# Designing a nanobody against a bacterial ATPase, one change at a time

The target is an ATPase from an unclassified member of the Betaproteobacteria; the sequence may be a single domain of it.

Target sequence: MRRERGPYRYRRMQMLEGASDDAYRPGVKPRGAVHCTGCGAVFRKGRWIWAAAPAGAEKRRCPACLRIAEGSPAGYISMTGAFFSAHRDEVLGRVRHCEQREKTTHPLERIMAIDAAKGGVLVTTTSVHLARRIAHALESSFKGALSLSYNHQDNLLRVRWSRAAD

The binder is a nanobody of 113 residues, numbered here straight along the chain rather than by an antibody scheme.

Starting nanobody: DVQLVESGGGLVQPGGSLRLSCAASESFFRVYVMAWYRQGPGEQRELVAVITGEGTTNYADSVKGRFTISRDNAKNMVYLLMSNLRPEDTAVYYCNRLGDEPWGQGTQVTVSS

Predicted complex (target, then binder):
């Protein structure tokens, strides 16, 4: 019988063909406390936090760790251009700093990977919100050309940032 | 790409002290929020202490006042000074970037009378 979602990497989320369904659809918020078996974040009182899990907390992966395990990003940031090539460590440092500040108070806001790509790198994130934050940080700190494209059906954000040489 | 090596564990009596060390090979170490976790027998790994790149710390209630996390950004090191140890602190202790996988080997701390 058909399973609409599974642990398989890059299946429905990576194909971007699931415009009519969301493999990470949060059908039901947990009613009690949850302790993430991947990252250790705890769900309590409607939100995920970094805390010690209460006794009896249900053990399962949080949405961010599920996306990471399945290779199913919510955000994609393409970073290219001669300025980026020449200032790579500075720019990537700003990107990582942006994520680290968000993650400290919002455990589900993570960078999944920073991979080599034609002309630069591709950064993937577990959330659209973090991808937007990174896009704004890039524009604010380095200017350049910025383009955001949101796929409403998949709840997916693609960001393209590029900056030419000084 | 990241390598994390924990050390400094051992056998100690209740009330004793230990200092754990974590060496990281990481180009952006000073940016990362670093954490110590622990896992007791048959238990899930739990967060113990957190330190931001800027040095701001936070602790699990069970270790507040007894444990101190610190870091040396020039040497890519994280430390956990454990004082007034109790039998319930017995665990394998792991160092990692907050919320990340994979995990290192960890270092065993055993507190027994």
């Amino acid at each position: 019988m058909r399973r609409e979602r599974g642990p398989y990497r890059y299946r429905r989320m990576q194909m971007l063909e699931g415009a009519s369904d969301d493999a990470y659809r949060p059908g039901v918020k947990p009613r009690g406390a949850v302790h993430c078996t991947g990252c250790g974040a705890v769900f309590r009182k409607g939100r995920w936090i970094w805390a010690a899990a209460p006794a009896g907390a249900e053990k399962r992966r949080c949405p961010a760790c599920l996306r990471i395990a399945e290779g199913s990003p919510a955000g994609y940031i393409s970073m290219t251009g001669a300025f980026f090539s020449a200032h790579r460590d500075e720019v990537l440092g700003r990107v990582r700093h942006c994520e680290q500040r968000e993650k400290t108070t919002h455990p589900l806001e993570r960078i999944m990977a920073i991979d080599a790509a034609k002309g630069g790198v591709l950064v993937t994130t577990t959330s659209v919100h973090l991808a937007r934050r990174i896009a704004h940080a890039l524009e604010s700190s380095f200017k350049g050309a910025l383009s955001l494209s949101y796929n409403h059906q998949d709840n997916l954000l693609r960001v393209r940032w590029s900056r030419a040489a000084d | 790409d990241v390598q994390l090596v924990e050390s400094g564990g051992g056998l100690v009596q209740p009330g004793g002290s230990l200092r754990l060390s974590c060496a990281a090979s990481e180009s952006f170490f000073r940016v990362y929020v670093m954490a110590w976790y622990r896992q007791g027998p048959g238990e899930q790994r739990e967060l113990v202490a957190v330190i931001t790149g800027e040095g701001t710390t936070n602790y699990a209630d069970s270790v507040k006042g007894r444990f101190t996390i610190s870091r040396d950004n020039a040497k890519n090191m994280v430390y956990l000074l454990m004082s007034n140890l109790r039998p319930e602190d017995t665990a394998v202790y792991y160092c990692n970037r907050l919320g990340d996988e994979p995990w290192g080997q960890g270092t065993q701390v055993t507190v027994s009378s």

The site has two parts. One is helical and runs from D89 to T104, with L92, G93, R96, H97, Q100 and K103 between them. The other is built from strands and loops: H35 to G40, W50 to A52, K59 and R110. It is a mixed surface, with greasy patches at L92 and W50 and several positive charges, among them R96, K103 and R110.

In the starting model, the nanobody's CDR1 (F28, V31, Y32, V33) lies along the helical part. Its CDR3 (R97, L98, G99, D100) reaches W50, K103 and R110, while framework residues Y37, Q44 and L47 cover the stretch from H35 to C39 and W50.

Structures and outcomes alike are computed, not measured: every verdict below is a prediction drawn from a modeled interface, and nobody knows yet whether any of these designs binds. Each step is tried on the best design so far.

## Step 1: V31T

What happens when V31 in CDR1 becomes threonine, a side chain of almost the same size that carries a hydroxyl?

Prediction: a large predicted loss, so the starting design remains the best design so far. V31 packs against the target's R96 and H97. With T31, the model no longer settles on a trustworthy interface, so there are no new contacts to read. Since the two side chains are so close in size, the likely problem is the added polarity at a spot that has been served by a purely nonpolar group.

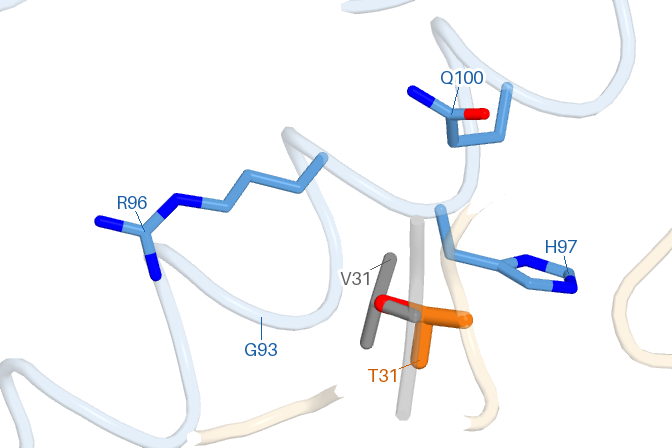
Close-up of V31T near the target's G93, R96, H97 and Q100, with the old side chain in gray, the new one in orange and the target's residues in blue. The close-ups each come from a single predicted structure, whose polar contacts are dashed; the text counts only contacts that most of the models share.

## Step 2: F28G/G99K

Can CDR1 give up an aromatic ring at position 28 while CDR3 gains a long, positively charged side chain at position 99?

Prediction: the pair brings a large predicted loss, and the starting design stays in place. F28 packs on the target's L92, G93 and R96, and glycine has no side chain to replace that. G99 offers a backbone hydrogen bond to R110, where a lysine would bring like charge. Either change could plausibly hurt, but the two come together and the share of each can't be told.

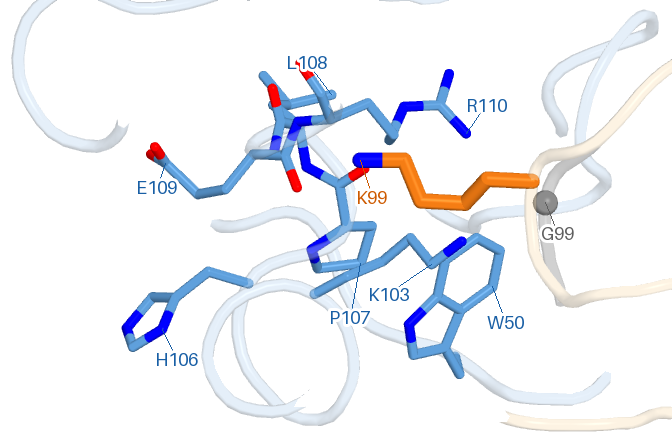
Close-up of G99K, laid onto the earlier design's pose, near the target's W50, K103, H106, P107, L108, E109 and R110.

## Step 3: F28Y/G99N

What if the same two positions change more gently, with F28 keeping its ring but gaining a hydroxyl, and G99 taking a small, uncharged polar side chain?

Prediction: again a large predicted loss, with nothing carried forward. The packing of F28 on L92, G93 and R96 and the backbone bond from G99 to R110 can't be traced in the new model, which is too uncertain to interpret. The milder chemistry doesn't rescue the pair, and the contacts don't say which half is to blame.

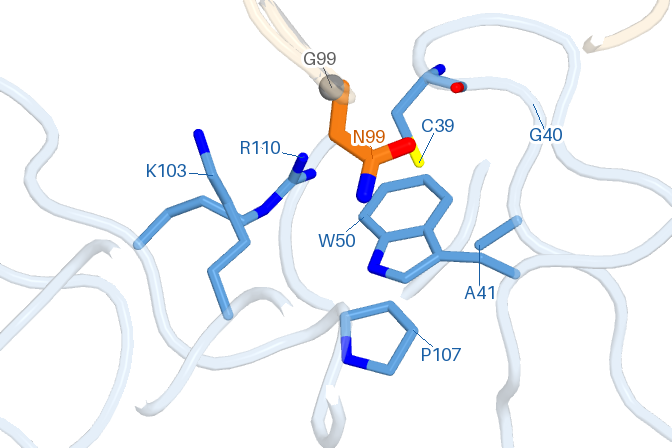
Close-up of G99N, laid onto the earlier design's pose, near the target's C39, G40, A41, W50, K103, P107 and R110.

## Step 4: G99D

Would a negative charge at position 99, tried alone this time, suit a neighborhood rich in positive charge?

Prediction: a large predicted loss; the starting design is still the one to beat. On paper aspartate should welcome R110 and K103, yet the model loses its grip on the interface altogether. Charge therefore doesn't look like the deciding factor. A likelier reading is that any side chain here takes up room that glycine leaves free.

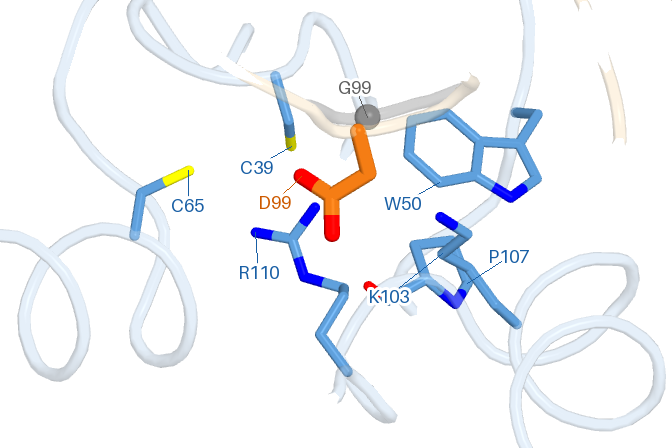
Close-up of G99D, laid onto the earlier design's pose, near the target's C39, W50, C65, K103, P107 and R110.

## Step 5: V31R

How does position 31 take a long, positively charged arginine in place of compact valine?

Prediction: the change costs a great deal, a large predicted loss, and V31 stays. The valine sits against R96 and H97, and no dependable contacts replace it. Arginine is much bulkier and would bring its positive charge close to that of R96, so crowding and repulsion are both reasonable suspects.

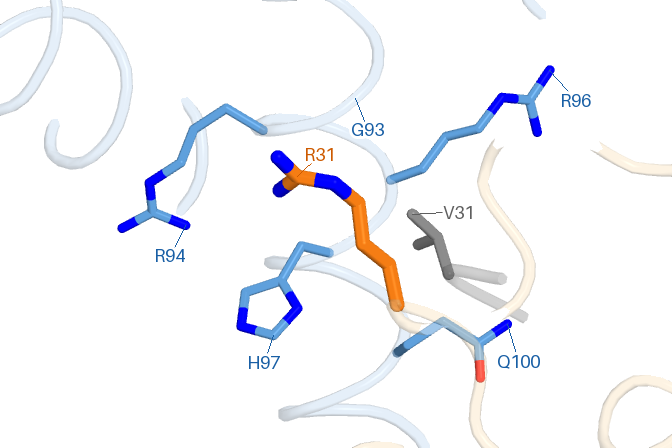
Close-up of V31R near the target's G93, R94, R96, H97 and Q100.

## Step 6: L98I

Does it matter, at position 98 in CDR3, whether a greasy side chain of the same size branches one carbon closer to the backbone?

Prediction: a predicted loss, plain but less severe than those before it, and L98 is kept. I98 holds on to what L98 does, packing on W50 and making a backbone hydrogen bond to K103. What disappears is elsewhere: the side chain of the nanobody's Y37 no longer bonds to the backbone of C39. That lost bond may account for some of the drop, though the contacts at position 98 itself offer no explanation.

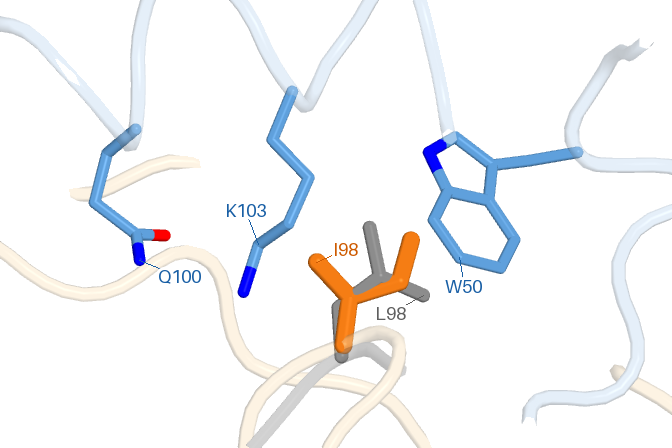
Close-up of L98I near the target's W50, Q100 and K103.

## Step 7: F28I/V31L

Can CDR1 swap one nonpolar pair for another, with isoleucine for the F28 ring and a slightly longer leucine for V31?

Prediction: a large predicted loss, leaving the starting design in the lead. Both positions stay nonpolar, yet the contacts of F28 with L92, G93 and R96, and those of V31 with R96 and H97, give way to a model without a reliable interface. Greasiness alone is evidently not enough for the pair. Shape probably matters too, but this step can't say at which position.

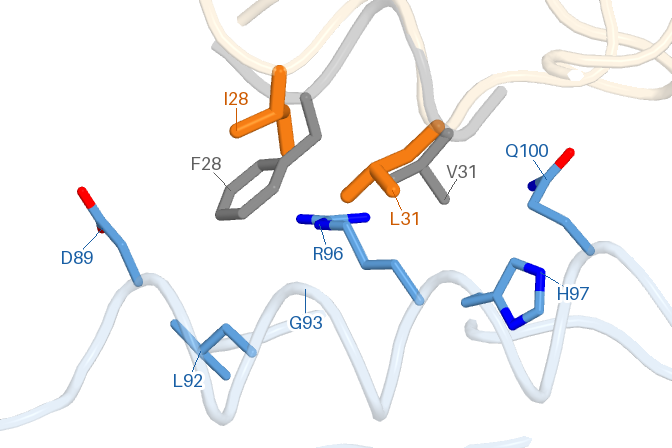
Close-up of V31L and F28I, laid onto the earlier design's pose, near the target's D89, L92, G93, R96, H97 and Q100.

## Step 8: V33T/L98M

What do a hydroxyl at position 33 in CDR1 and a longer, more flexible methionine at position 98 in CDR3 do together?

Prediction: a predicted gain, and both changes are carried forward in a new best design so far. T33 keeps the backbone hydrogen bond that V33 makes to Q100 and adds a hydrogen bond to T104. M98 still packs on W50 and still bonds to K103 through its backbone, while also reaching T104. Nearby, the backbone of R97 picks up a bond to K103. The extra contacts fit the gain, but the step doesn't divide the credit between the two changes.

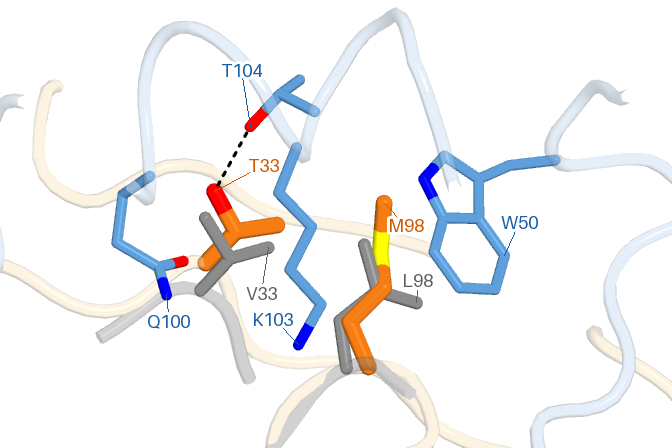
Close-up of L98M and V33T near the target's W50, Q100, K103 and T104.

## Step 9: Y32N

Can position 32 in CDR1 trade its large aromatic ring for asparagine, which is small and polar?

Prediction: a large predicted loss, so the design from step 8 stays on top. Y32 forms a hydrogen bond to R96 and packs on both R96 and Q100. Asparagine could still form hydrogen bonds, but it has far less nonpolar surface to pack with, which may be why the modeled interface falls into doubt.

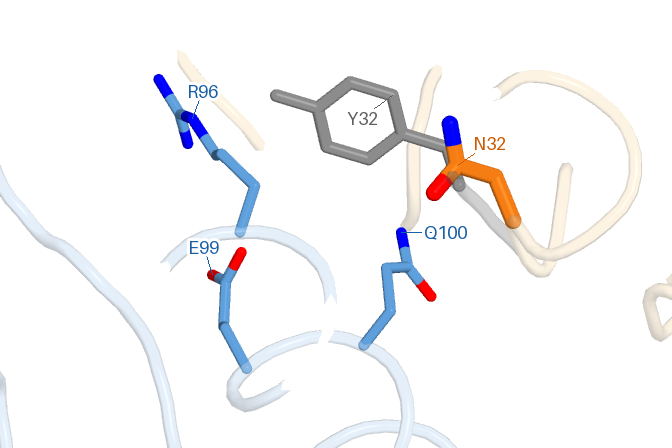
Close-up of Y32N near the target's R96, E99 and Q100.

## Step 10: M98S/G99P

What if the tip of CDR3 becomes short and polar at position 98 and rigid at position 99?

Prediction: the result is a large predicted loss, and M98 and G99 both remain. M98 packs on W50 and T104 and makes its backbone bond to K103; G99 now has only light contact with G38, C39 and R110. Serine is too small to cover W50 as methionine does, and proline stiffens the chain. Either could do the damage, and the pair leaves that open.

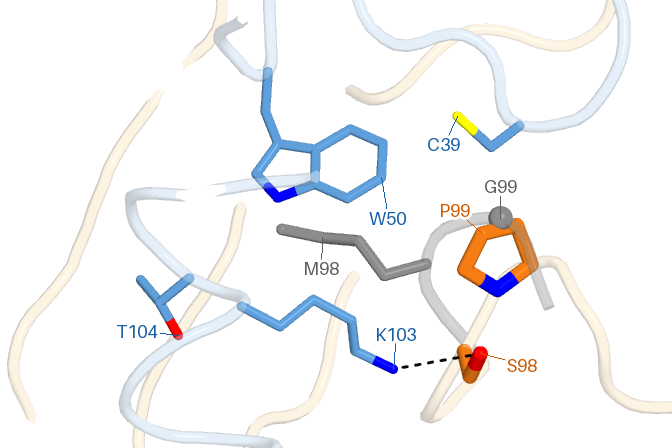
Close-up of M98S and G99P near the target's C39, W50, K103 and T104.

## Step 11: G99M

Would a long, uncharged, nonpolar side chain do at position 99, with no other change alongside?

Prediction: no, this is another large predicted loss, and the best design so far is unchanged. G99 only grazes G38, C39 and R110, so little contact is given up, yet the model can't place the new interface with any assurance. Like G99D, this change stands alone, and the two side chains share little except being larger than glycine's single hydrogen. Lack of room is the simplest inference.

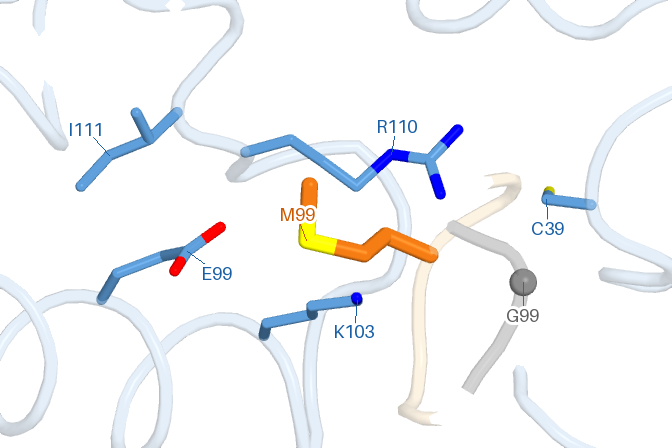
Close-up of G99M, laid onto the earlier design's pose, near the target's C39, E99, K103, R110 and I111.

## Step 12: V31I/G99A

How about the smallest steps up in size, one extra carbon at position 31 and one at position 99?

Prediction: a large predicted loss even so, and neither change is kept. In the current best design, V31 packs on R96, H97 and Q100, while G99 lies lightly against G38, C39 and R110. None of this survives in a form the model trusts. A tight fit at one or both positions would explain it, but the joint test doesn't show which.

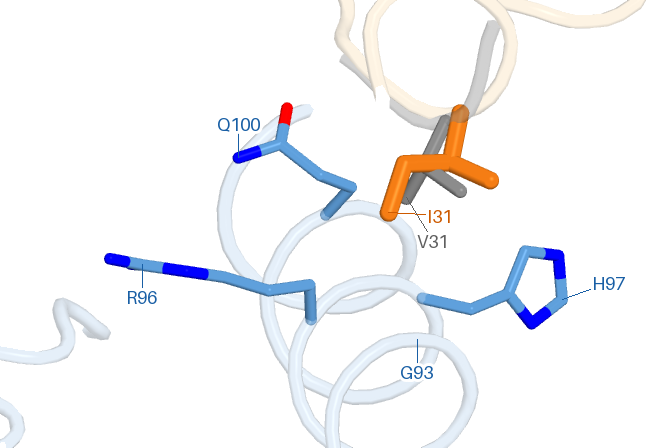
Close-up of V31I, laid onto the earlier design's pose, near the target's G93, R96, H97 and Q100.

## Step 13: Y32W

If position 32 carries an aromatic ring, does a larger one serve it better?

Prediction: a large predicted loss, and Y32 holds its place. Here the contacts are readable. W32 packs on Q100 but gives up both the hydrogen bond to R96 and the packing on it. The harm spreads: V31 loses its packing on R96 and Q100, and M98 loses its backbone bond to K103. Tryptophan's bulk probably pushes the neighboring contacts out of place.

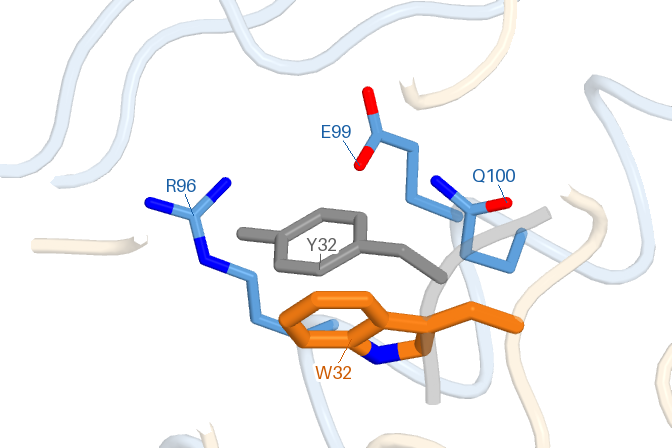
Close-up of Y32W near the target's R96, E99 and Q100.

## Step 14: V31L/T52I

Can leucine work at position 31 when it is paired with a nonpolar isoleucine at position 52 in CDR2?

Prediction: a large predicted loss, with the design from step 8 still leading. V31 packs on R96, H97 and Q100, whereas T52 makes only slight contact with T104. Position 31 has more to lose, so it is the likelier source of trouble, but T52I is never tried alone and can't be cleared.

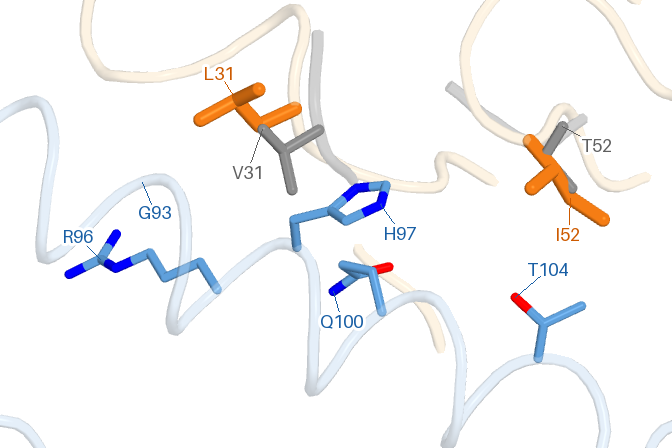
Close-up of V31L and T52I near the target's G93, R96, H97, Q100 and T104.

## Step 15: Y32V

What if position 32 drops its ring and its hydroxyl for a compact, nonpolar valine?

Prediction: a predicted gain, and Y32V is carried forward. V32 still packs on R96 and Q100, but the hydrogen bond to R96 is gone, V31 no longer packs on Q100, and M98 no longer packs on T104. On contacts alone this looks like a step back, so they don't explain the gain. One cautious inference is that a small nonpolar group suits this spot better than the bulk of W32 or the polarity of N32.

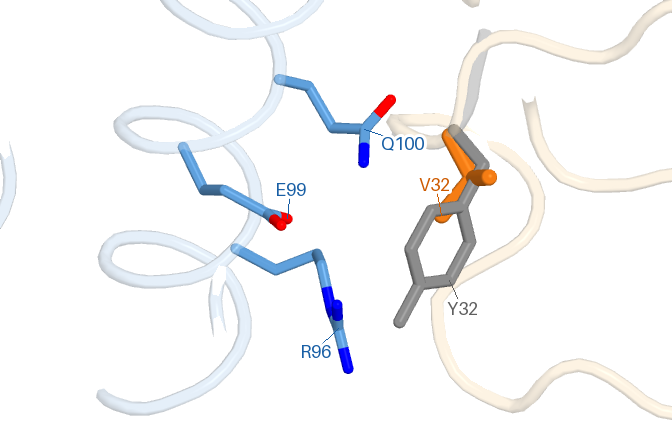
Close-up of Y32V near the target's R96, E99 and Q100.

## The final design

The best design overall is the one from step 15. It differs from the start by V33T, L98M and Y32V, and together they amount to a large predicted gain.

Final nanobody: DVQLVESGGGLVQPGGSLRLSCAASESFFRVVTMAWYRQGPGEQRELVAVITGEGTTNYADSVKGRFTISRDNAKNMVYLLMSNLRPEDTAVYYCNRMGDEPWGQGTQVTVSS

In its model, F28, V31 and V32 pack along the helical part of the site, and T33 bonds to Q100 and T104. M98 covers W50, D100 forms a salt bridge with K103, and E54 in CDR2 makes a hydrogen bond to H97. In the framework, the side chain of Y37 bonds to the backbone of C39, and Q44 holds H35 and C36.

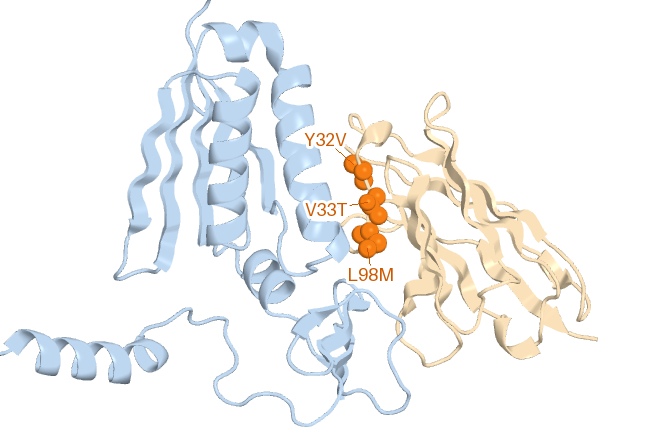
The whole final complex, with the target in pale blue, the nanobody in pale orange and the side chains that differ from the start as orange spheres.

## What this target wants from a binder

Along the helical part of the site, the predictions favor a compact, nonpolar CDR1. Position 31 does best as valine: threonine and arginine each fail alone, and leucine and isoleucine fail in company. Position 32 favors valine over tyrosine, with asparagine and tryptophan both far behind tyrosine. Phenylalanine looks worth keeping at position 28, where it meets L92, G93 and R96, though every change there is tested alongside another. At position 33, threonine is a promising way to reach T104, but its gain is shared with L98M.

In CDR3, position 98 calls for a nonpolar side chain to cover W50. Methionine appears in the better designs, isoleucine is predicted to be worse than leucine, and serine fails only in a pair. Position 99 is best left as glycine. Aspartate and methionine each fail there alone, and every pair that alters it fails too, so neither charge nor greasiness seems to make up for added size.

Some contacts are never tested by a change: D100 with K103, Q44 with H35 and C36, and Y37 with C39. They are sensible to preserve, since they persist from the start to the final model. R97 sits close to the like-charged R96, which makes it an open question rather than a lesson. Above all, the predictions advise against bulk at positions 31 and 99, and against polar or oversized side chains at position 32.